# Side-chain replacements in a minibinder against a DUF2004 domain protein

The target was a DUF2004 domain-containing protein from an Anaerolineae bacterium.

Target sequence: MMVSTNGLDNSIEELAEDVLQMELTEEAFEELAASEGAMIVELAYWSASLADELEETTPTPEERQVIDLDMYLDDNTLLELYGVSLFRAESADPITGLEALEAALVDLAGSGGALYEVAETDEGDLALVFAVEEELRLILVVGAWSVSDWDELPEE

Starting binder sequence: SIEEKMKELFSKVVEIIINSEDPREEVIELLKENIEILSESKNKYKFLDKVEFLLRKMERIRR

The two are predicted to dock like this:
């Protein structure tokens, strides 16, 4: 058990304040757009969320529409994405169900999916558009994100 | 204000993450105790994303 350490406390708060982005500013947009064209090398995703634990009606796996996602790009960018909804390019409805969400992500990564466009929704959320050979495939709508560099891929 | 209450809640979350052996369960309990404040906030889900970010980063640091 760690006893309170002011240095560690400050580092944790600073990490959340300095690196986690929730607003699509010009600076954030330029940072993300620098990765346009980069291909997905690896994905790591999780389905458990605090929102699920707090809601009176917890969605079943078949009702789940929101996940968190780490995306490793071939330009050595790591995108940590939180509160992610997935849309197929021709659909206005989010992909629903854990199995369908996972299948869509695996298919995108396995097909050589690349970040095609960084955009903003009407509600002001980050939208990441992915394509395979310039054919649009998935749109990720993201609640919060962090951009960093990766030097190792996650272990299976 | 709601904003001040949310800032105080976040500070309590950070304290749990630093001091607890099992921070995720304790954070969930804290958030449930403050569900009314969360429900009144227009930034509820962004707040929860920030908390998830911290929990995950601390797990990486400690491992």
């Amino acid at each position: 058990m760690m006893v309170s350490t002011n240095g560690l406390d400050n580092s944790i708060e600073e990490l959340a304040e300095d690196v986690l982005q929730m607003e699509l500013t010009e600076e954030a947009f330029e940072e993300l757009a620098a990765s346009e064209g980069a291909m997905i090398v690896e994905l790591a995703y999780w389905s458990a969320s605090l929102a699920d634990e707090l809601e009176e009606t917890t969605p079943t796996p078949e009702e789940r529409q929101v996940i968190d996602l780490d995306m490793y790009l071939d330009d050595n960018t790591l995108l940590e994405l939180y509160g992610v909804s997935l849309f197929r390019a021709e659909s206005a409805d989010p992909i629903t169900g854990l199995e369908a969400l996972e299948a869509a992500l695996v298919d995108l990564a396995g097909s050589g999916g690349a970040l095609y466009e960084v955009a903003e929704t009407d509600e002001g959320d980050l939208a990441l558009v992915f394509a395979v050979e310039e054919e649009l495939r998935l749109i990720l709508v993201v609640g919060a994100w962090s951009v960093s560099d990766w030097d190792e891929l996650p272990e299976e | 204000s709601i904003e001040e209450k949310m800032k105080e809640l976040f500070s309590k979350v950070v304290e749990i993450i630093i001091n607890s052996e099992d921070p995720r369960e304790e954070v969930i309990e804290l958030l449930k105790e403050n569900i009314e404040i969360l429900s009144e906030s227009k930034n509820k889900y962004k707040f929860l994303d920030k908390v998830e970010f911290l929990l995950r980063k601390m797990e990486r640091i400690r491992r």

All structures and binding outcomes here were predicted by computer, and none was measured.

## Helix 3 and its neighbours

The first candidate combined p.Ile28Met and p.Phe53Met. Binder Ile28 had touched target Leu50 and Glu53, while Phe53 lay against target Leu15, Val19, Leu20, Tyr82 and Ser146. The resulting complex was predicted to be tighter than the starting one, and this became the working design. Met28 additionally reached target Leu54, and Met53 settled among target Val19, Met22, Tyr82 and Trp145. Flexible methionines may have followed these surfaces more closely.

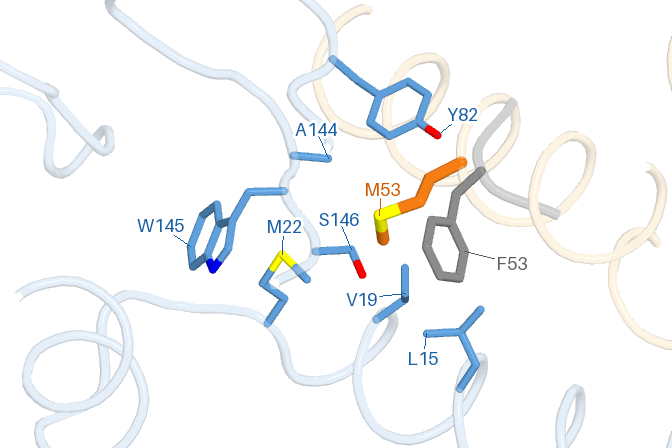
Replacement p.Phe53Met near target Val19, Met22, Tyr82 and Trp145, with the old side chain gray, the new one orange and target residues blue. These views use one predicted model apiece and draw its polar contacts as dashes; only those that persist from model to model count as bonds in the text.

Next came p.Leu54Tyr and p.Arg60Lys. Binder Leu54 had rested on target Leu15 and Ala16, and Arg60 had formed salt bridges with target Asp70 and Glu80. With these replacements, predicted binding was poorer, and they were dropped. Lys60 kept the bridges, but Tyr54 met target Ile12 instead, and binder helix 1 lost contact with target Ala16 and Leu20. The larger ring may have crowded the helices apart.

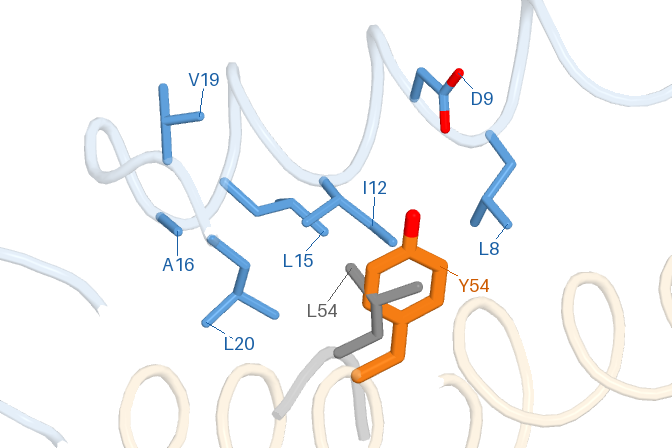
Replacement p.Leu54Tyr beside target Ile12, Leu15 and Ala16.

Another candidate carried p.Leu48Tyr and p.Glu52Arg. Binder Leu48 had touched target Ala51 and Leu54; Glu52 had contacted target Leu50 and Tyr82, close to the like charge of target Asp68. The net prediction was improved binding, and both were retained. Tyr48 added target Leu50, while Arg52 formed a salt bridge with target Asp68. Turning repulsion into attraction plausibly helped, although the tyrosine may have contributed.

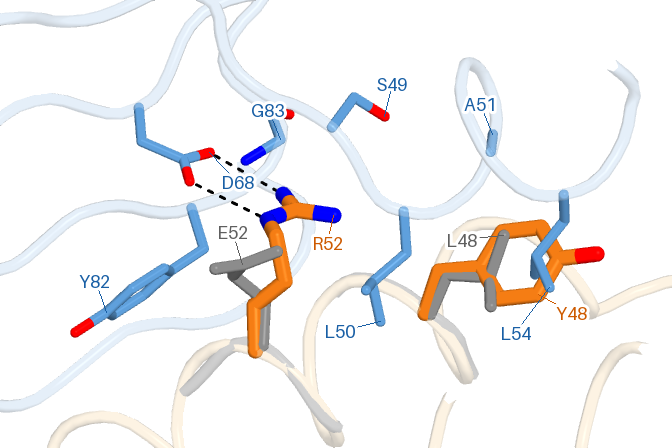
Replacements p.Glu52Arg and p.Leu48Tyr near target Leu50, Ala51, Leu54 and Asp68.

The replacements p.Lys50Phe and p.Lys57Phe removed binder lysines lying, respectively, against target Val19 and Leu20 and against target Leu15, the latter lysine also hydrogen-bonding to target Ser146. They sharply lowered predicted affinity and were discarded. No reliable bound arrangement emerged, so any explanation was tentative: rigid rings may not have fitted where flexible chains had supplied both packing and hydrogen bonds.

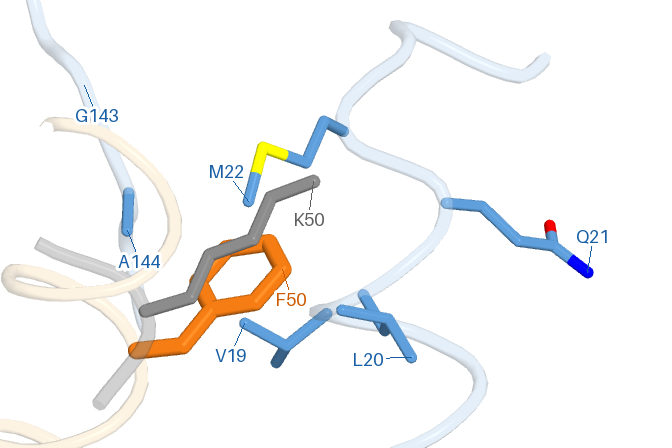
Replacement p.Lys50Phe near target Val19, Leu20 and Met22.

## The rim of the interface

In p.Arg24Leu with p.Arg62Gln, binder Arg24 had formed a salt bridge with target Glu53, and Arg62 had only grazed target Ile12. This candidate was likely a poorer binder than the working design and was set aside. Neither new residue held a steady target contact. Removing positive charge opposite an acidic target probably carried a cost.

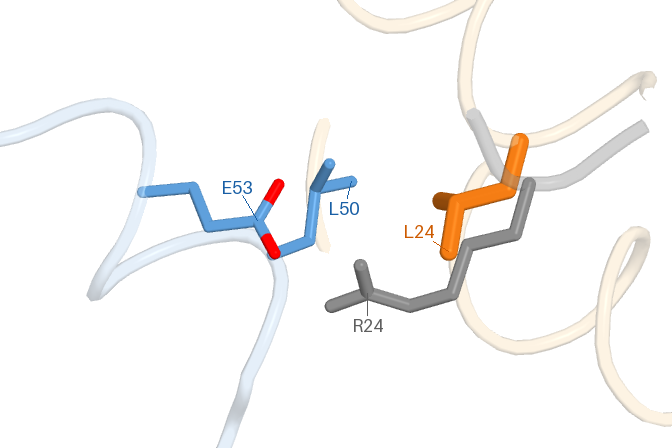
Replacement p.Arg24Leu near target Leu50 and Glu53.

The next candidate joined p.Lys7Arg, p.Phe10Met, p.Leu31Ile and p.Tyr45Leu. Binder Lys7 had lacked a steady partner; Phe10 had touched target Ala16 and Leu20, Leu31 target Leu54, and Tyr45 target Ala51. Relative to the working design, computed affinity rose, and all four were carried forward. Arg7 brushed target Leu20 and Gln21, Met10 lay on target Val19, Leu20 and Met22, Ile31 kept its partner, and Leu45 moved to target Pro59 and Arg64. Better peripheral packing was plausible, but no single replacement could be credited.

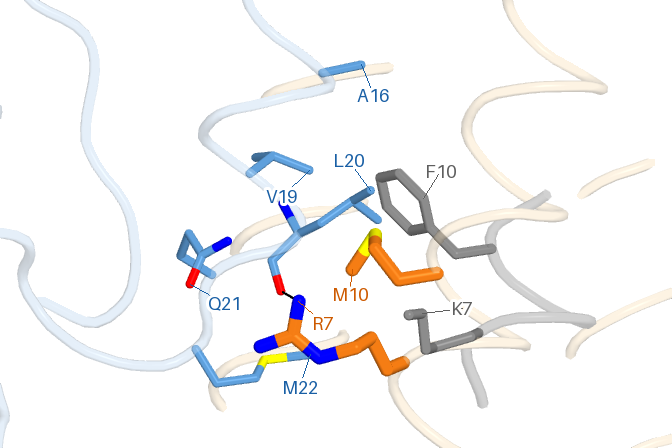
Replacements p.Phe10Met and p.Lys7Arg near target Val19, Leu20, Gln21 and Met22.

The pair p.Glu8Lys and p.Asp49Ala altered binder Glu8, which had no regular target contact, and Asp49, which bridged to target Arg64 and touched target Tyr82 and Gly143. The modelled complex was about as tight as before, and the working design stood. Lys8 remained unengaged, while Ala49 kept the packing without the bridge, suggesting that this charge pair was dispensable.

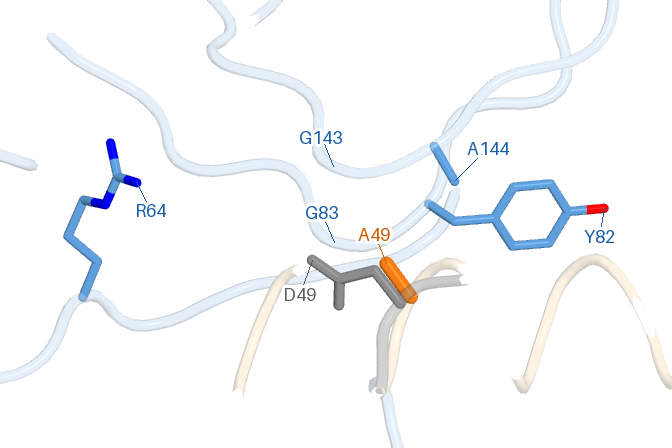
Replacement p.Asp49Ala near target Arg64, Tyr82 and Gly143.

For p.Ile35Tyr and p.Val51Ile, binder Ile35 had leaned on target Thr57 and Val51 on target Leu50. Once both were made, binding was expected to be poorer, so neither was kept. Tyr35 hydrogen-bonded to target Thr57, but Ile51 scarcely reached its partner, and hydrogen bonds to the backbone of target Val19, Ala48 and Leu50 disappeared. The added bulk may have unsettled the fit.

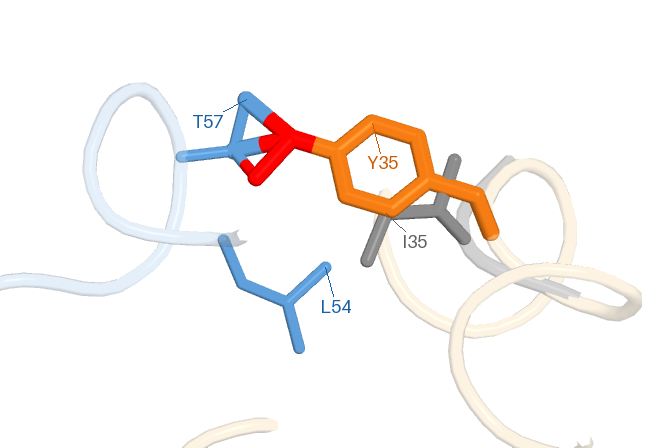
Replacement p.Ile35Tyr beside target Leu54 and Thr57.

## Contacts along helix 3

A further candidate introduced p.Tyr48Pro and p.Arg52Phe. Binder Tyr48 had touched target Leu50 and Thr58; Arg52 had contacted target Ala48 and Leu50 and bridged to target Asp68. The overall prediction was much poorer binding, and the pair was rejected. The binder shifted, leaving Pro48 on target Leu50 and Phe52 against target Leu50, Glu53 and Leu54. Proline probably strained the helix, and phenylalanine could not replace the salt bridge.

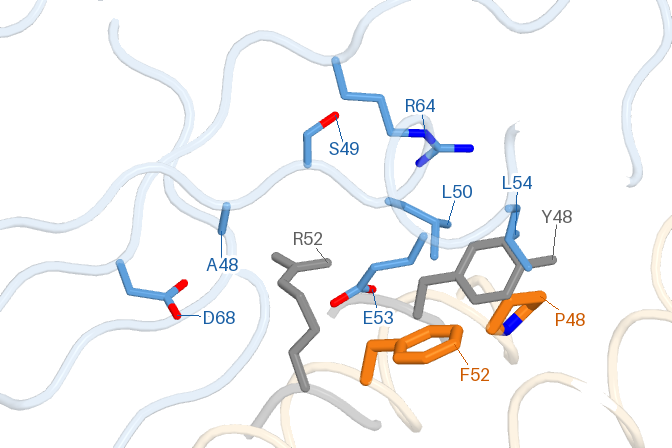
Replacements p.Arg52Phe and p.Tyr48Pro near target Ala48, Leu50, Leu54 and Asp68.

With p.Val14Leu and p.Lys57Arg, the binder gave up a valine touching target Ala16 and a lysine contacting target Leu15, Glu80 and Ser146. These changes reduced predicted affinity and were not adopted. Leu14 added target Leu20, while Arg57 kept target Leu15 and Ser146 and hydrogen-bonded to target Ser11, but lacked the bridge to target Glu80. The contacts did not clearly explain the decline.

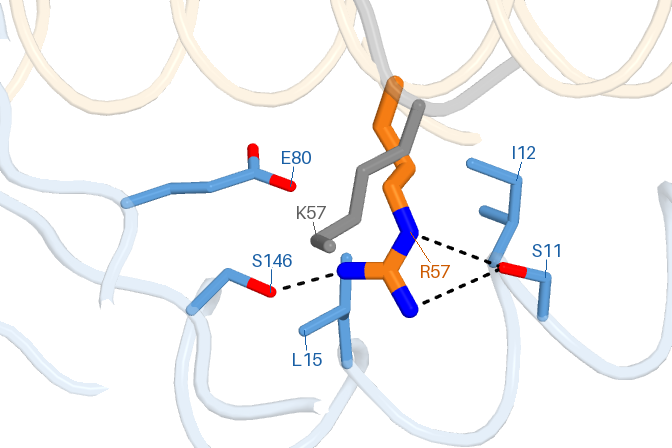
Replacement p.Lys57Arg near target Ser11, Leu15, Glu80 and Ser146.

The replacement p.Asp49Ala returned alongside p.Leu38Ile. Binder Asp49 again began against target Arg64, Tyr82 and Gly143, whereas Leu38 had no steady target contact. This candidate was likely a better binder and became the working design. Ala49 packed as before and Ile38 stayed unengaged, while binder Val14 gained target Leu20 and binder Ile18 gained target Ala16. Since the alanine's earlier pairing had been neutral, Ile38 may have acted indirectly through helix packing, though it was never tested alone.

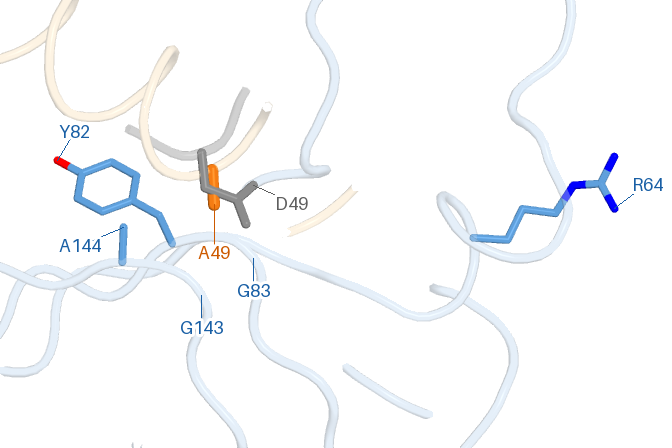
Replacement p.Asp49Ala beside target Tyr82, Gly83 and Gly143.

The following candidate combined p.Met28Ile, p.Lys46Arg, p.Ala49Arg and p.Met53Phe. Binder Met28 had touched target Leu50, Glu53 and Leu54; Lys46 target Asp125 and Gly143; Ala49 target Tyr82 and Gly143; and Met53 target Met22, Tyr82, Ala144 and Trp145. Computed affinity fell far below that of the working design, which was retained. The binder could not be placed with confidence. Ile28 and Phe53 had been accommodated at the start, so the arginines were suspects, perhaps through crowding near target Gly143.

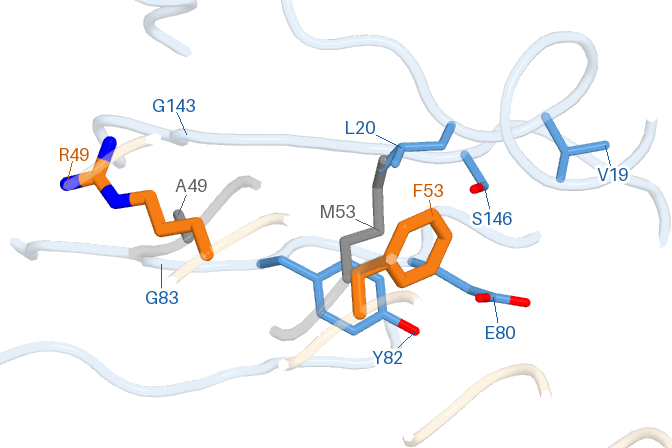
Replacements p.Met53Phe and p.Ala49Arg near target Val19, Tyr82 and Gly143.

Then came p.Met28Arg, p.Leu45Phe, p.Lys46Gln and p.Lys57Arg. Binder Met28 and Lys46 had the partners just described, Leu45 lay on target Glu62 and Glu63, and Lys57 contacted target Leu15 and Ser146. The complex was predicted to be far looser, and the set was abandoned. Arg28 only skimmed target Glu53 and Leu54, Phe45 moved to target Arg64 and Val66, Gln46 hydrogen-bonded to target Asp125, and Arg57 kept the lysine's partners. Lost hydrophobic packing and a lost salt bridge may both have mattered.

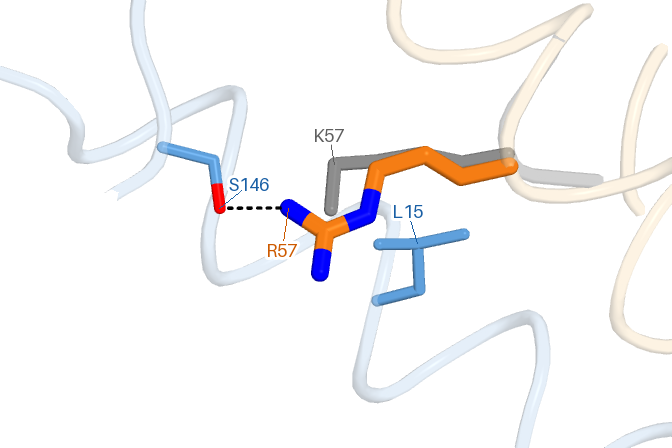
Replacement p.Lys57Arg beside target Leu15 and Ser146.

## Nonpolar and acidic patches opposite helix 3

In p.Lys50Ile with p.Ile61Lys, binder Lys50 had touched target Met22 and Ile61 target Ile12. With both made, predicted binding was comparable, and the working design was unchanged. Ile50 met target Val19, while Lys61 kept target Ile12 and hydrogen-bonded to the backbone of target Leu8. These contacts may have offset packing lost elsewhere along target Ala16, Val19 and Leu20.

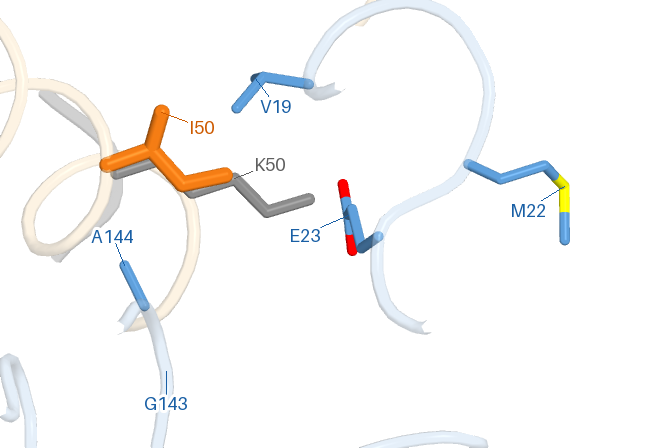
Replacement p.Lys50Ile near target Val19 and Met22.

The pair p.Lys57Val and p.Arg60Tyr replaced binder Lys57, against target Leu15 and Ser146, and Arg60, bridged to target Glu80. On balance, modelled binding was much poorer, and neither was kept. Val57 retained only target Leu15, and Tyr60 found no lasting partner. The missing hydrogen bond and salt bridge offered a likely explanation.

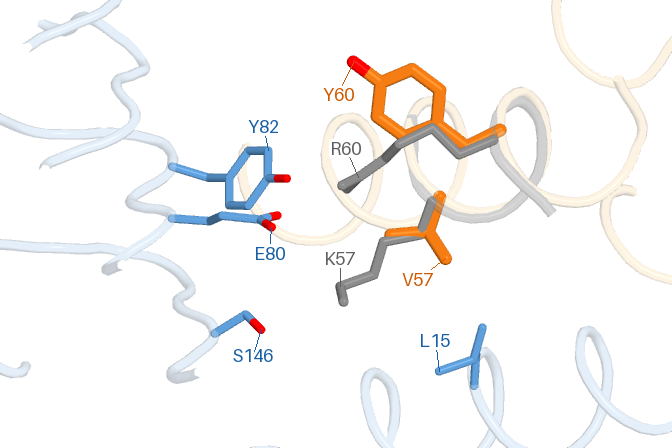
Replacements p.Lys57Val and p.Arg60Tyr near target Leu15, Glu80 and Ser146.

For p.Tyr48Asn and p.Ala49Tyr, binder Tyr48 had covered target Leu50, and Ala49 had sat against target Tyr82 and Gly143. Together they greatly lowered predicted affinity and were discarded. Asn48 touched target Leu54 instead, and Tyr49 met target Gly83 and Gly143. Asparagine probably covered the nonpolar surface poorly, while tyrosine may have been too large for its site.

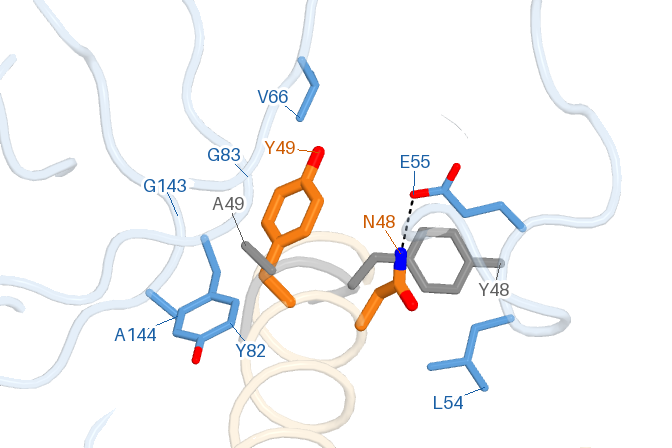
Replacements p.Ala49Tyr and p.Tyr48Asn near target Leu54, Tyr82, Gly83 and Gly143.

Another candidate bore p.Leu45Glu and p.Arg56Leu. Binder Leu45 had touched target Glu62 and Glu63; Arg56 had lain on target Trp46 and Tyr82, hydrogen-bonding to the latter and bridging to target Asp70 and Glu80. It was likely a far poorer binder and was rejected. Glu45 approached the like charge of target Glu55, and Leu56 touched only target Leu50. New repulsion and the loss of the arginine's network probably compounded each other.

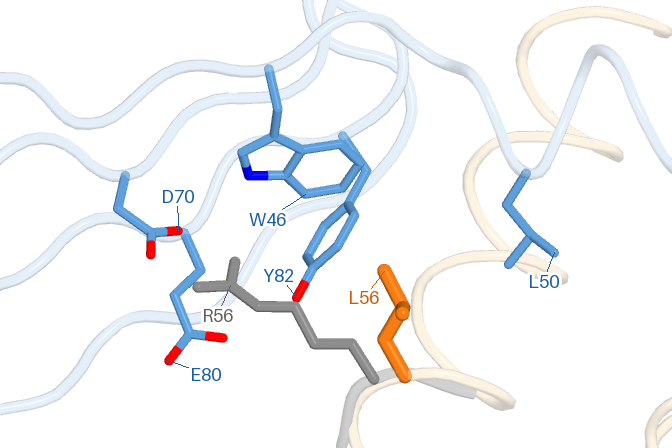
Replacement p.Arg56Leu near target Trp46, Leu50, Asp70, Glu80 and Tyr82.

## What the target favored

The best design was the one completed by p.Leu38Ile and p.Asp49Ala. It had a confidently modelled interface and was predicted to bind far better than the starting binder.

Final binder sequence: SIEEKMRELMSKVVEIIINSEDPREEVMELIKENIEIISESKNKLKFYAKVRMLLRKMERIRR

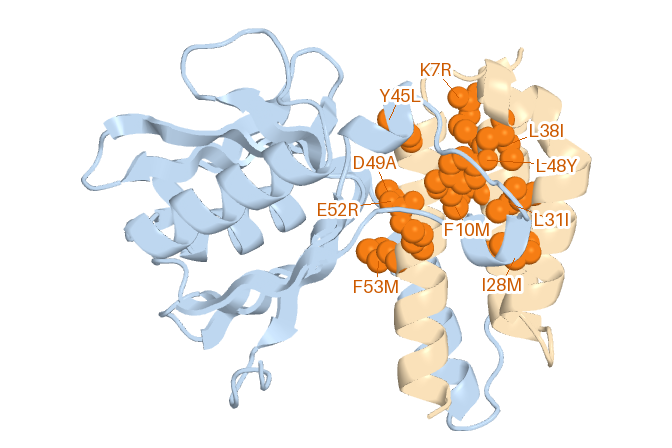
The final complex, with the target pale blue, the binder pale orange and side chains differing from the start as orange spheres.

Because replacements were always grouped, preferences at single positions remained inferences. The predictions favored positive charge along binder helix 3: Lys46 opposite target Asp125, Arg52 opposite target Asp68, Arg56 opposite target Asp70 and Glu80, and Arg60 opposite target Glu80. On helix 2, binder Arg24 paired with target Glu53. Binder Lys57, against target Leu15 and Ser146, appeared best left as lysine.

They also favored well-fitted nonpolar packing: binder Met53 against target Met22, Tyr82 and Trp145; Met28, Ile31 and Tyr48 over target Leu50 and Leu54; Val14, Ile18 and Leu54 along target Ala16, Val19 and Leu20; and a small Ala49 beside target Gly143. Predicted binding suffered in candidates with large side chains at binder position 49, aromatic rings at 50, 54 or 57, proline within helix 3, an acid facing the target's acids, or uncharged residues in place of the bridging arginines.